# Swapping side chains on a nanobody against a TIGR04076 family protein

The target is a TIGR04076 family protein from the TACK group of archaea, or possibly one domain of it. The site spans strands and neighbouring loops, mixing hydrophobic valines with charged side chains.

Target sequence: MPYRVILTVVESRGDCPYYKVGDKIVFEEAEIVKEKSGKLCLYAIVGMAPYLTALCRDTPQEDWINRKEVIQCPDVNRPVIFKVERERI

Starting nanobody: QLQLVETGGGLVKPGGSLRLSCVVSGFLVSYGLTAWVRQAPGKELEWVSSINVDKGTIYYEDSVKGRFTISTDNAKNTLYLQMSSLKPEDTAVYYCARAEILSGELAYWGQGTQVTVSS

Backbone model:
């Protein structure tokens, strides 16, 4: 697995009971790295999973996934927005 | 809930200085675009300056270049506008504003702080 994916909450518009600005969720392939992560909202994780599986892999440079700077939880009214960062591992 | 609160306005003589502060919550000032926008009496809104810390970009309107400096304190989640060599034409209500990440449009605004430059 070529990348650790680090999500950081950069914006929270609503009354999310789980995430505050600055909270992190860290992924290594199929693992949520609990000791480096805040709360683990089921809806956010499942809703973002398609992006996360691609972000953890080494894809061709031109793949649109490599231009994805932010992703969000699936709440259409009050999304929590995460900045995407990656580290090779 | 995104909130922006401006402070630091007041009355100052021409040639003087003021520092405006904008304390924000609900977003990181270190990510995305945050701006100072002003409105002089009877005039339209005017972008004064903006900053995107994550991308390392800063904008200044031509009339304030060299006189105003935008900055952030990321630990305090605060945006600043240092204003120097103030002129009567700088008299305005100054707003702190935040661009919506997806659209890029200024969607979140403070209440404004009055800056008055007069002798």
């Amino acid at each position: 697995m070529p990348y650790r994916v680090i999500l950081t909450v950069v914006e929270s518009r609503g009354d999310c009971p789980y995430y505050k600005v600055g909270d992190k969720i860290v992924f290594e392939e199929a693992e949520i790295v609990k000791e480096k992560s805040g709360k683990l909202c089921l809806y956010a994780i499942v809703g973002m999973a398609p992006y996360l599986t691609a972000l953890c892999r080494d894809t061709p440079q031109e793949d649109w996934i490599n231009r994805k700077e932010v992703i969000q939880c699936p709440d259409v009214n009050r999304p929590v927005i995460f900045k995407v960062e990656r580290e090779r591992i | 809930q995104l909130q922006l609160v401006e402070t630091g306005g007041g009355l100052v003589k021409p040639g003087g200085s003021l520092r405006l502060s904008c304390v924000v919550s609900g977003f990181l000032v270190s990510y995305g675009l945050t701006a100072w926008v002003r409105q002089a009496p009877g005039k339209e809104l005017e972008w004064v300056s903006s900053i995107n810390v994550d991308k390392g970009t800063i904008y200044y309107e031509d009339s304030v270049k060299g006189r105003f400096t935008i900055s952030t304190d990321n630990a305090k989640n605060t945006l600043y506008l240092q204003m120097s060599s103030l002129k009567p034409e700088d008299t305005a209500v100054y707003y702190c504003a935040r661009a919506e990440i997806l659209s890029g449009e200024l969607a979140y605004w403070g209440q404004g702080t009055q800056v008055t430059v007069s002798s």

Every structure and binding outcome here is computed rather than measured. Numbering runs sequentially along each chain, without an antibody scheme. Each round makes swaps in the parent, the best nanobody so far.

## Round 1: p.Gly26Trp, p.Asp54Gln, p.Glu100Trp

Gly26 in CDR1 shares a backbone hydrogen bond with target Ser12, Asp54 in CDR2 grazes target Lys83, and Glu100 in CDR3 forms a salt bridge with target Arg13. What do two tryptophans and a glutamine do?

Predicted binding is weaker, with no reliable pose. Added bulk, lost charge or lost glycine flexibility could each be responsible.

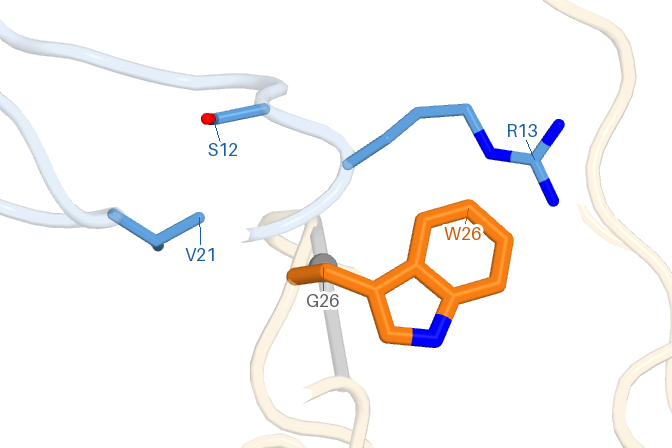
The p.Gly26Trp swap, old residue in gray and new in orange, with target Ser12, Arg13 and Val21 in blue. The close-ups each come from a single predicted structure, whose polar contacts are dashed; the description keeps to bonds found in a majority of the models.

## Round 2: p.Phe27Met, p.Arg98Lys, p.Glu100Asn

Phe27 in CDR1 rests against target Glu11, which Arg98 in CDR3 only brushes. What if both change while Glu100, partner to target Arg13, loses its charge?

The variant ranks about level, so the parent stays. Met27 still meets Glu11, while Lys98 and Asn100 make no lasting target contact. The salt bridge seems dispensable in this combination.

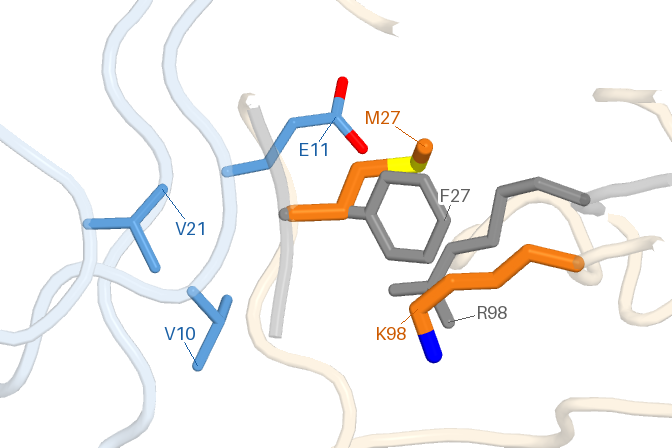
Swaps p.Phe27Met and p.Arg98Lys with target Val10, Glu11 and Val21.

## Round 3: p.Ile101Leu

Ile101 in CDR3 lies against target Glu11 and Val70. Does moving its branch point matter?

Predicted binding is essentially unchanged, and the swap is not kept. Leu101 touches target Glu11 and Ile81, apparently trading one hydrophobic neighbour for another.

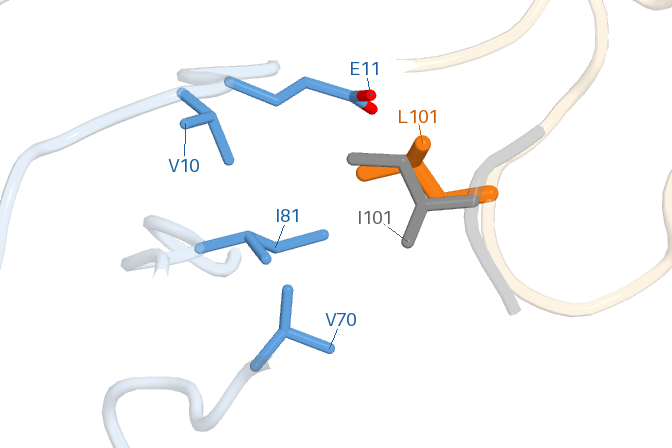
The p.Ile101Leu swap beside target Glu11, Val70 and Ile81.

## Round 4: p.Tyr31Trp, p.Asp54Glu, p.Ile101His

Tyr31 in CDR1 covers target Val10, Val70 and Lys83, Asp54 skims that lysine, and Ile101 meets target Glu11 and Val70. How do a larger ring, a longer acid and a histidine fare?

They score below the parent and leave the pose uncertain. Tryptophan may crowd the valines, or histidine may be too polar.

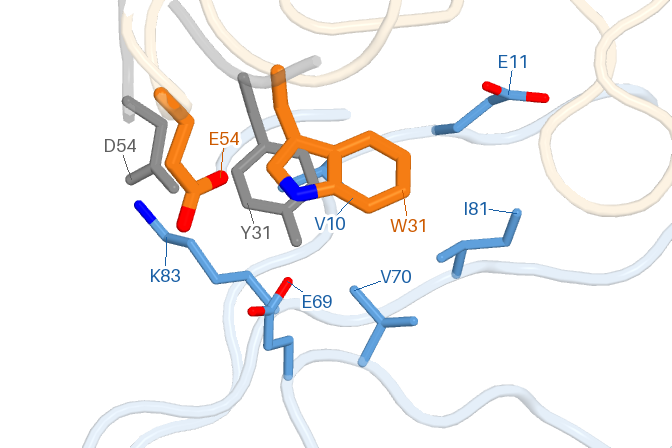
Swaps p.Tyr31Trp and p.Asp54Glu near target Val10, Val70 and Lys83.

## Round 5: p.Tyr31Asn

Can a small amide replace the Tyr31 ring against target Val10, Val70 and Lys83?

By the model, this variant is far less likely to bind, and no dependable pose emerges. Asparagine is probably too short and polar to cover the valines and the lysine's hydrocarbon stem.

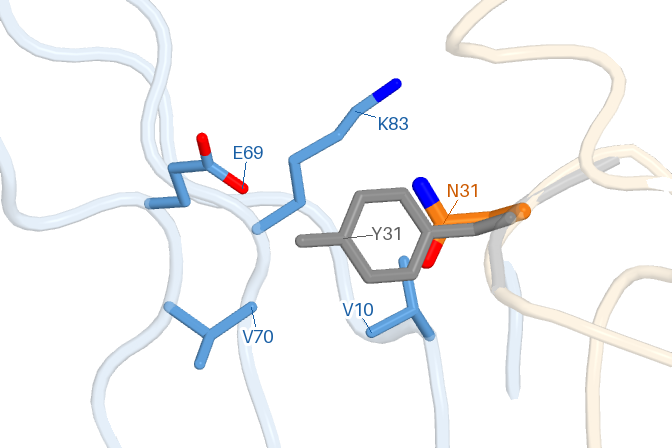
The p.Tyr31Asn swap with target Val10, Val70 and Lys83.

## Round 6: p.Glu100Tyr, p.Ile101Trp

Glu100 pairs with target Arg13, and Ile101 sits on target Glu11 and Val70. What happens when both become aromatic?

The design ranks far lower and cannot be placed with confidence. The rings may overfill this stretch of CDR3, though the acid is also gone.

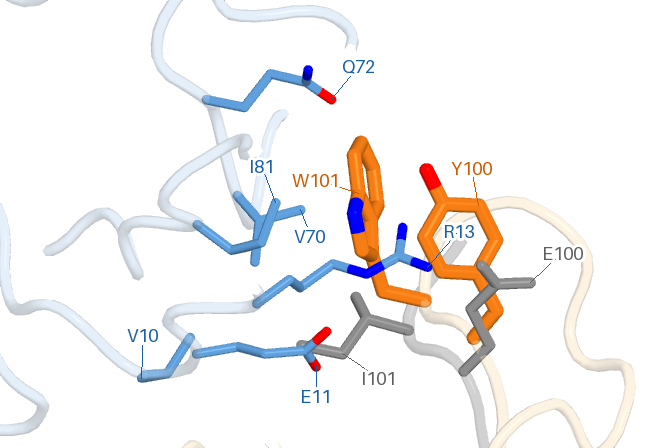
Swaps p.Ile101Trp and p.Glu100Tyr beside target Glu11, Arg13 and Val70.

## Round 7: p.Leu28Tyr, p.Tyr31Asn, p.Tyr108Asn

Leu28 in CDR1 touches target Val10 and Val21, Tyr31 covers the patch around target Val70, and Tyr108 in CDR3 hydrogen-bonds to target Arg13. What comes of adding one ring and removing two?

Predicted binding is much weaker, with the pose unresolved. Asn31 alone already causes a large drop, so the other swaps cannot be judged.

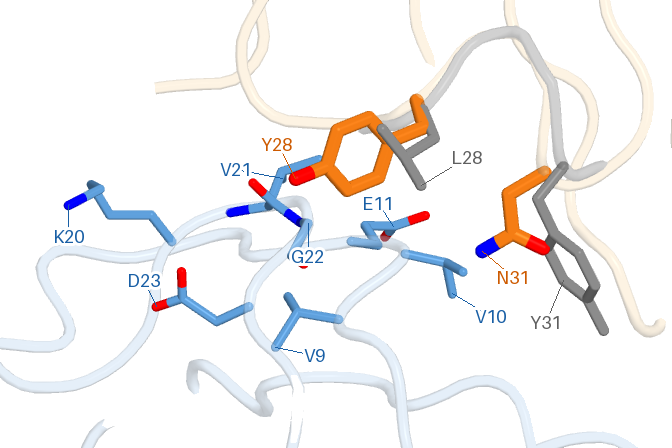
Swaps p.Tyr31Asn and p.Leu28Tyr overlaid on the parent's pose, with target Val10 and Val21.

## Round 8: p.Lys55Asn, p.Glu100Tyr, p.Ile101Trp

Lys55 in CDR2 forms a salt bridge with target Glu69. What if it turns neutral alongside the aromatic pair from round 6, facing target Arg13, Glu11 and Val70?

This scores far below the parent, without a trustworthy pose. The aromatic pair could explain that, leaving the value of Lys55 unknown.

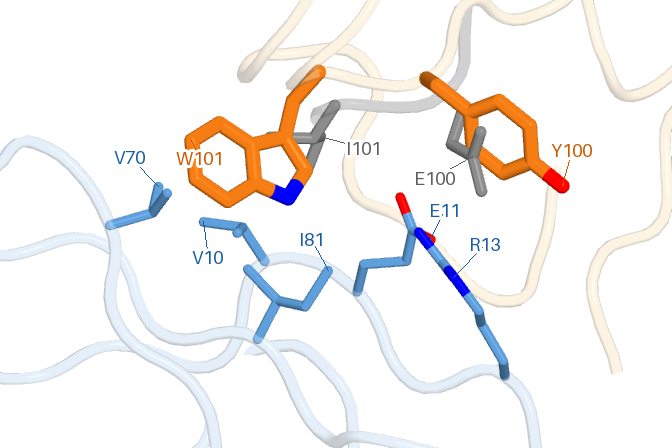
Swaps p.Ile101Trp and p.Glu100Tyr overlaid on the parent's pose, with target Glu11, Arg13 and Val70.

## Round 9: p.Tyr31Arg

Does a long, positive side chain suit Tyr31's place against target Val10, Val70 and Lys83?

The variant ranks far lower, and its placement is uncertain. Arginine probably covers the valines less well than a ring, and Lys83 may repel it.

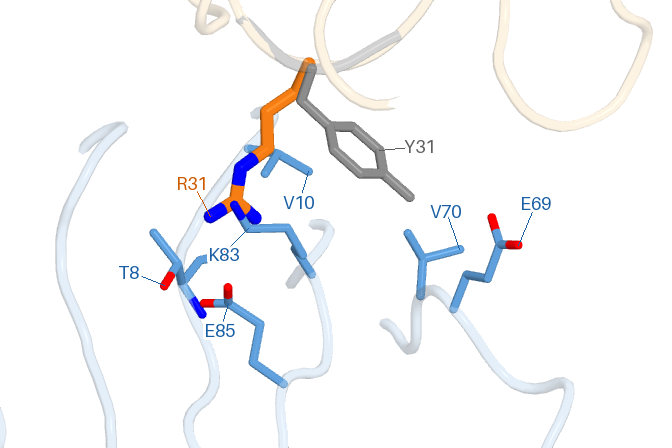
The p.Tyr31Arg swap overlaid on the parent's pose, with target Val10, Val70 and Lys83.

## Round 10: p.Arg98Asn

Arg98, at the base of CDR3, hardly reaches target Glu11. What does a short, neutral replacement do?

Predicted binding is far weaker, and no convincing pose appears. So faint a contact does not explain this. Since lysine is tolerated in round 2, length or positive charge may support the loop or complement Glu11.

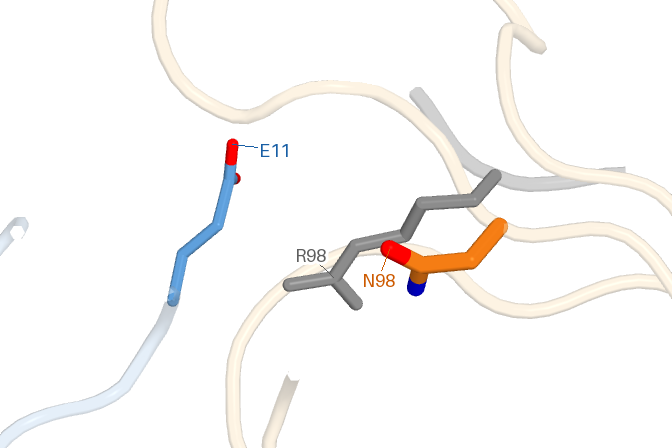
The p.Arg98Asn swap with target Glu11.

## Round 11: p.Glu100Asp

Glu100 forms its salt bridge with target Arg13. What if the acid is one carbon shorter?

The design ranks higher and becomes the parent. Asp100 keeps the bridge but sits near the like-charged target Glu11, so its contacts do not explain the gain. In this parent, Ile101 loses its contact with target Val70, and Leu102 leans on Arg13.

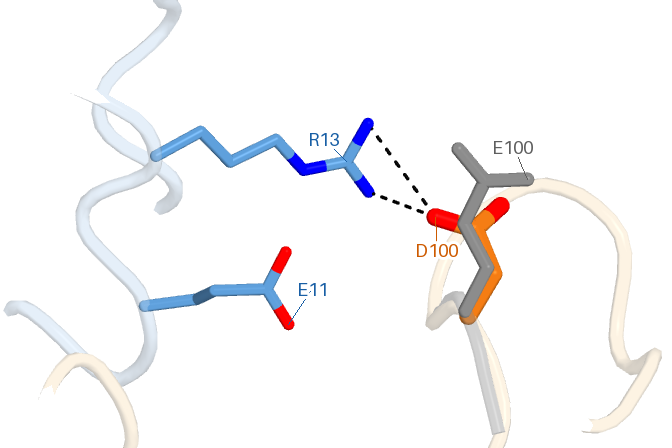
The p.Glu100Asp swap beside target Glu11 and Arg13.

## Round 12: p.Gly26Ala, p.Arg98Pro, p.Ile101Tyr

Gly26 hydrogen-bonds to the backbone of target Ser12, while Arg98 grazes target Glu11 and Ile101 rests against it. How do a methyl group, a proline and an aromatic ring compare?

They score far below the parent, with no settled pose. Round 10 makes the loss of Arg98 a suspect, and proline may also distort the loop.

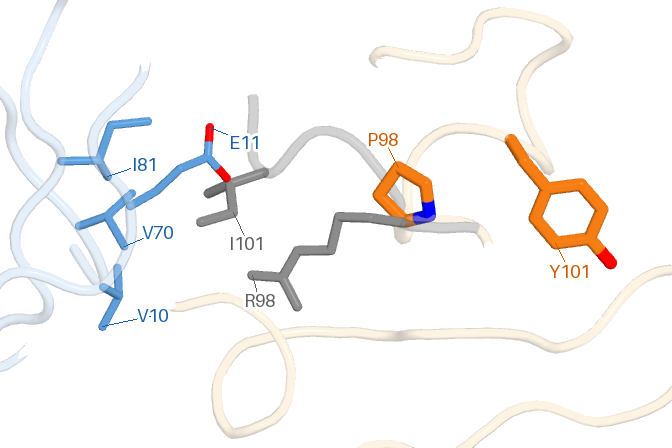
Swaps p.Ile101Tyr and p.Arg98Pro overlaid on the parent's pose, with target Glu11, Val70 and Ile81.

## Round 13: p.Tyr31Met, p.Ile101Asn, p.Leu102Trp

Tyr31 covers target Val10, Val70 and Lys83, while in CDR3 Ile101 meets target Glu11 and Leu102 meets target Arg13. What follows from reshaping all three?

The model finds binding far less likely and offers no reliable pose. Lost packing at 31 or 101 is plausible, as is crowding at 102.

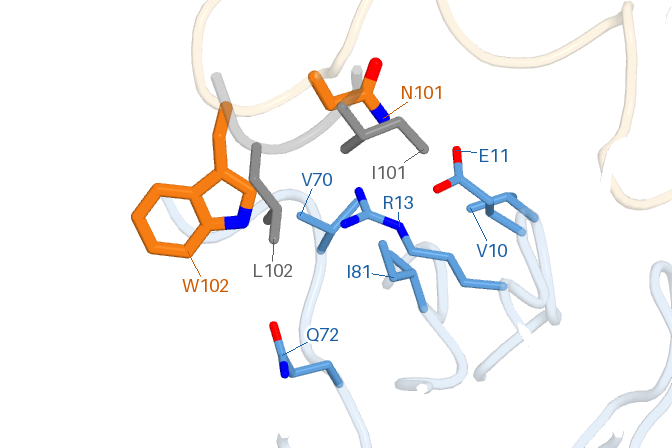
Swaps p.Ile101Asn and p.Leu102Trp overlaid on the parent's pose, with target Glu11, Arg13 and Gln72.

## Round 14: p.Tyr31Met, p.Ile101Leu

Can other hydrophobic residues stand in for Tyr31, on the target's valines and Lys83, and Ile101, on target Glu11?

Predicted binding is much weaker, and the pose is unclear. Leu101 is neutral in the earlier parent, which points to Met31. A flexible chain seems a poor substitute for a flat ring.

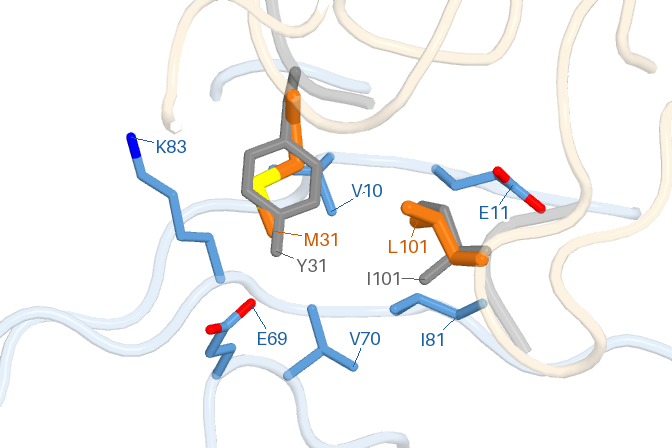
Swaps p.Tyr31Met and p.Ile101Leu near target Val10, Glu11, Val70 and Lys83.

## Round 15: p.Asp100Glu, p.Leu102Tyr

Asp100 pairs with target Arg13, and Leu102 lies against the same arginine. What happens with glutamate back at 100 and tyrosine at 102?

The pair scores above the parent, and both swaps carry forward. Glu100 keeps the salt bridge, while Tyr102 hydrogen-bonds to target Gln72 and rests on target Ile81. Tyr102 is now the only difference from the start, so it earns the credit, probably by offering a ring to the isoleucine and a polar group to the glutamine.

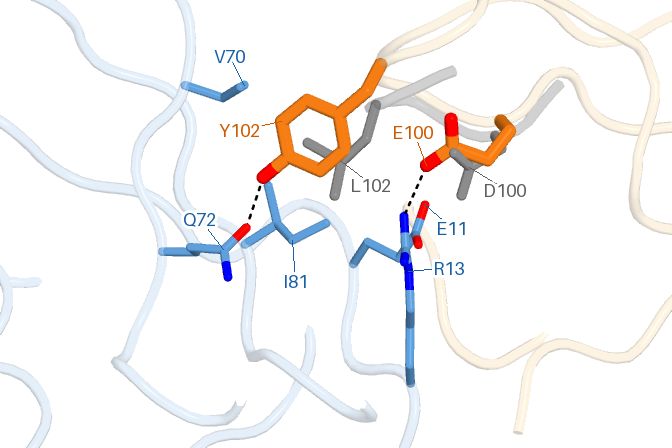
Swaps p.Leu102Tyr and p.Asp100Glu with target Arg13, Gln72 and Ile81.

## Round 16: p.Phe27Arg, p.Tyr31Asn, p.Arg98Lys

Phe27 sits on target Glu11, Arg98 brushes it, and Tyr31 covers target Val10, Val70 and Lys83. How does a more polar CDR1 fare with lysine at 98?

It ranks far lower, lacking a credible pose. Asn31 is again the likely cause, and any attraction between Arg27 and target Glu11 fails to compensate.

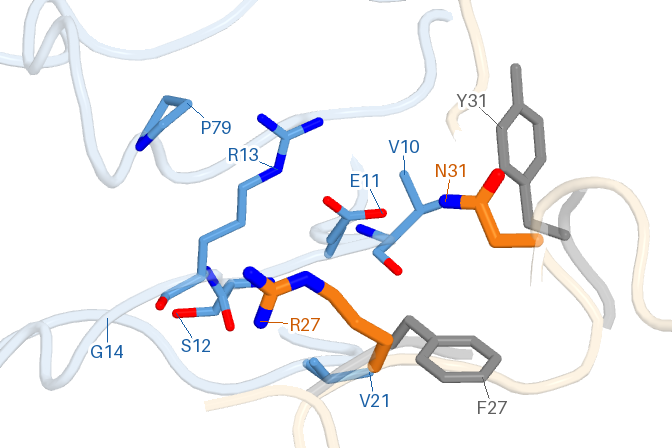
Swaps p.Tyr31Asn and p.Phe27Arg overlaid on the parent's pose, with target Val10, Glu11 and Arg13.

## Round 17: p.Leu28His

Leu28 shares a backbone hydrogen bond with target Val10 and nestles against both that residue and target Val21. Can histidine do the same job?

The swap scores far below the parent, and the pose is left in doubt. Histidine has the same backbone groups, so the likelier problem is a polar ring against two valines.

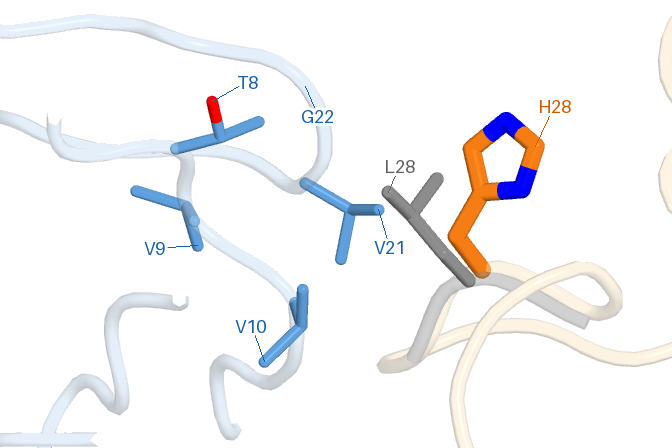
The p.Leu28His swap beside target Val10 and Val21.

## Round 18: p.Tyr31Phe, p.Asp54Glu, p.Ser103Thr

Tyr31 covers target Val10, Val70 and Lys83, Asp54 now forms a salt bridge with that lysine, and Ser103 in CDR3 has no consistent target contact. What do three conservative swaps add up to?

Predicted binding is stronger, and all three are kept. Phe31 holds the same contacts, Glu54 only grazes Lys83, and Thr103 still lacks a steady partner. Shedding the hydroxyl at 31 may suit the hydrophobic patch, but the contacts do not explain the gain and no swap is isolated.

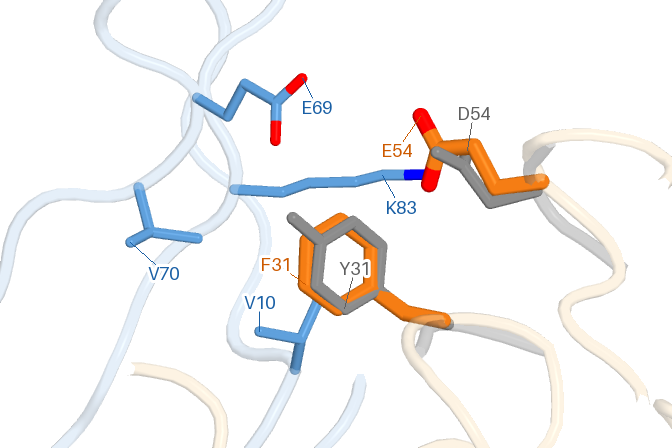
Swaps p.Tyr31Phe and p.Asp54Glu with target Val10, Val70 and Lys83.

## The resulting nanobody

The best design comes from round 18 and carries p.Tyr31Phe, p.Asp54Glu, p.Leu102Tyr and p.Ser103Thr. It ranks far higher than the start, with moderate confidence in its predicted interface.

Final sequence: QLQLVETGGGLVKPGGSLRLSCVVSGFLVSFGLTAWVRQAPGKELEWVSSINVEKGTIYYEDSVKGRFTISTDNAKNTLYLQMSSLKPEDTAVYYCARAEIYTGELAYWGQGTQVTVSS

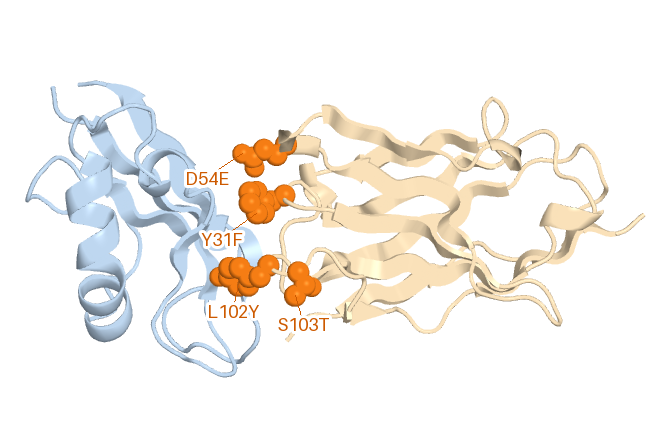
The whole complex, with the target pale blue, the nanobody pale orange and side chains that differ from the start as orange spheres.

## What this target wants from a binder

In CDR1, the predictions favor phenylalanine or tyrosine at 31, covering target Val10, Val70 and Lys83, and hydrophobic Leu28 against target Val10 and Val21. Backbone hydrogen bonds join Gly26 to target Ser12 and Leu28 to target Val10.

In CDR3, they favor Tyr102, which in the final model touches target Val70 and Ile81 and hydrogen-bonds to target Gln72. Position 101 suits a medium aliphatic side chain, and 98 seems to need a long, positive one despite little contact. Salt bridges link Glu100 to target Arg13 and CDR2's Lys55 to target Glu69, though neither is shown to be essential.

The predictions argue against asparagine, arginine and probably methionine at 31, histidine at 28, asparagine at 98, and paired bulky aromatics at 100 and 101.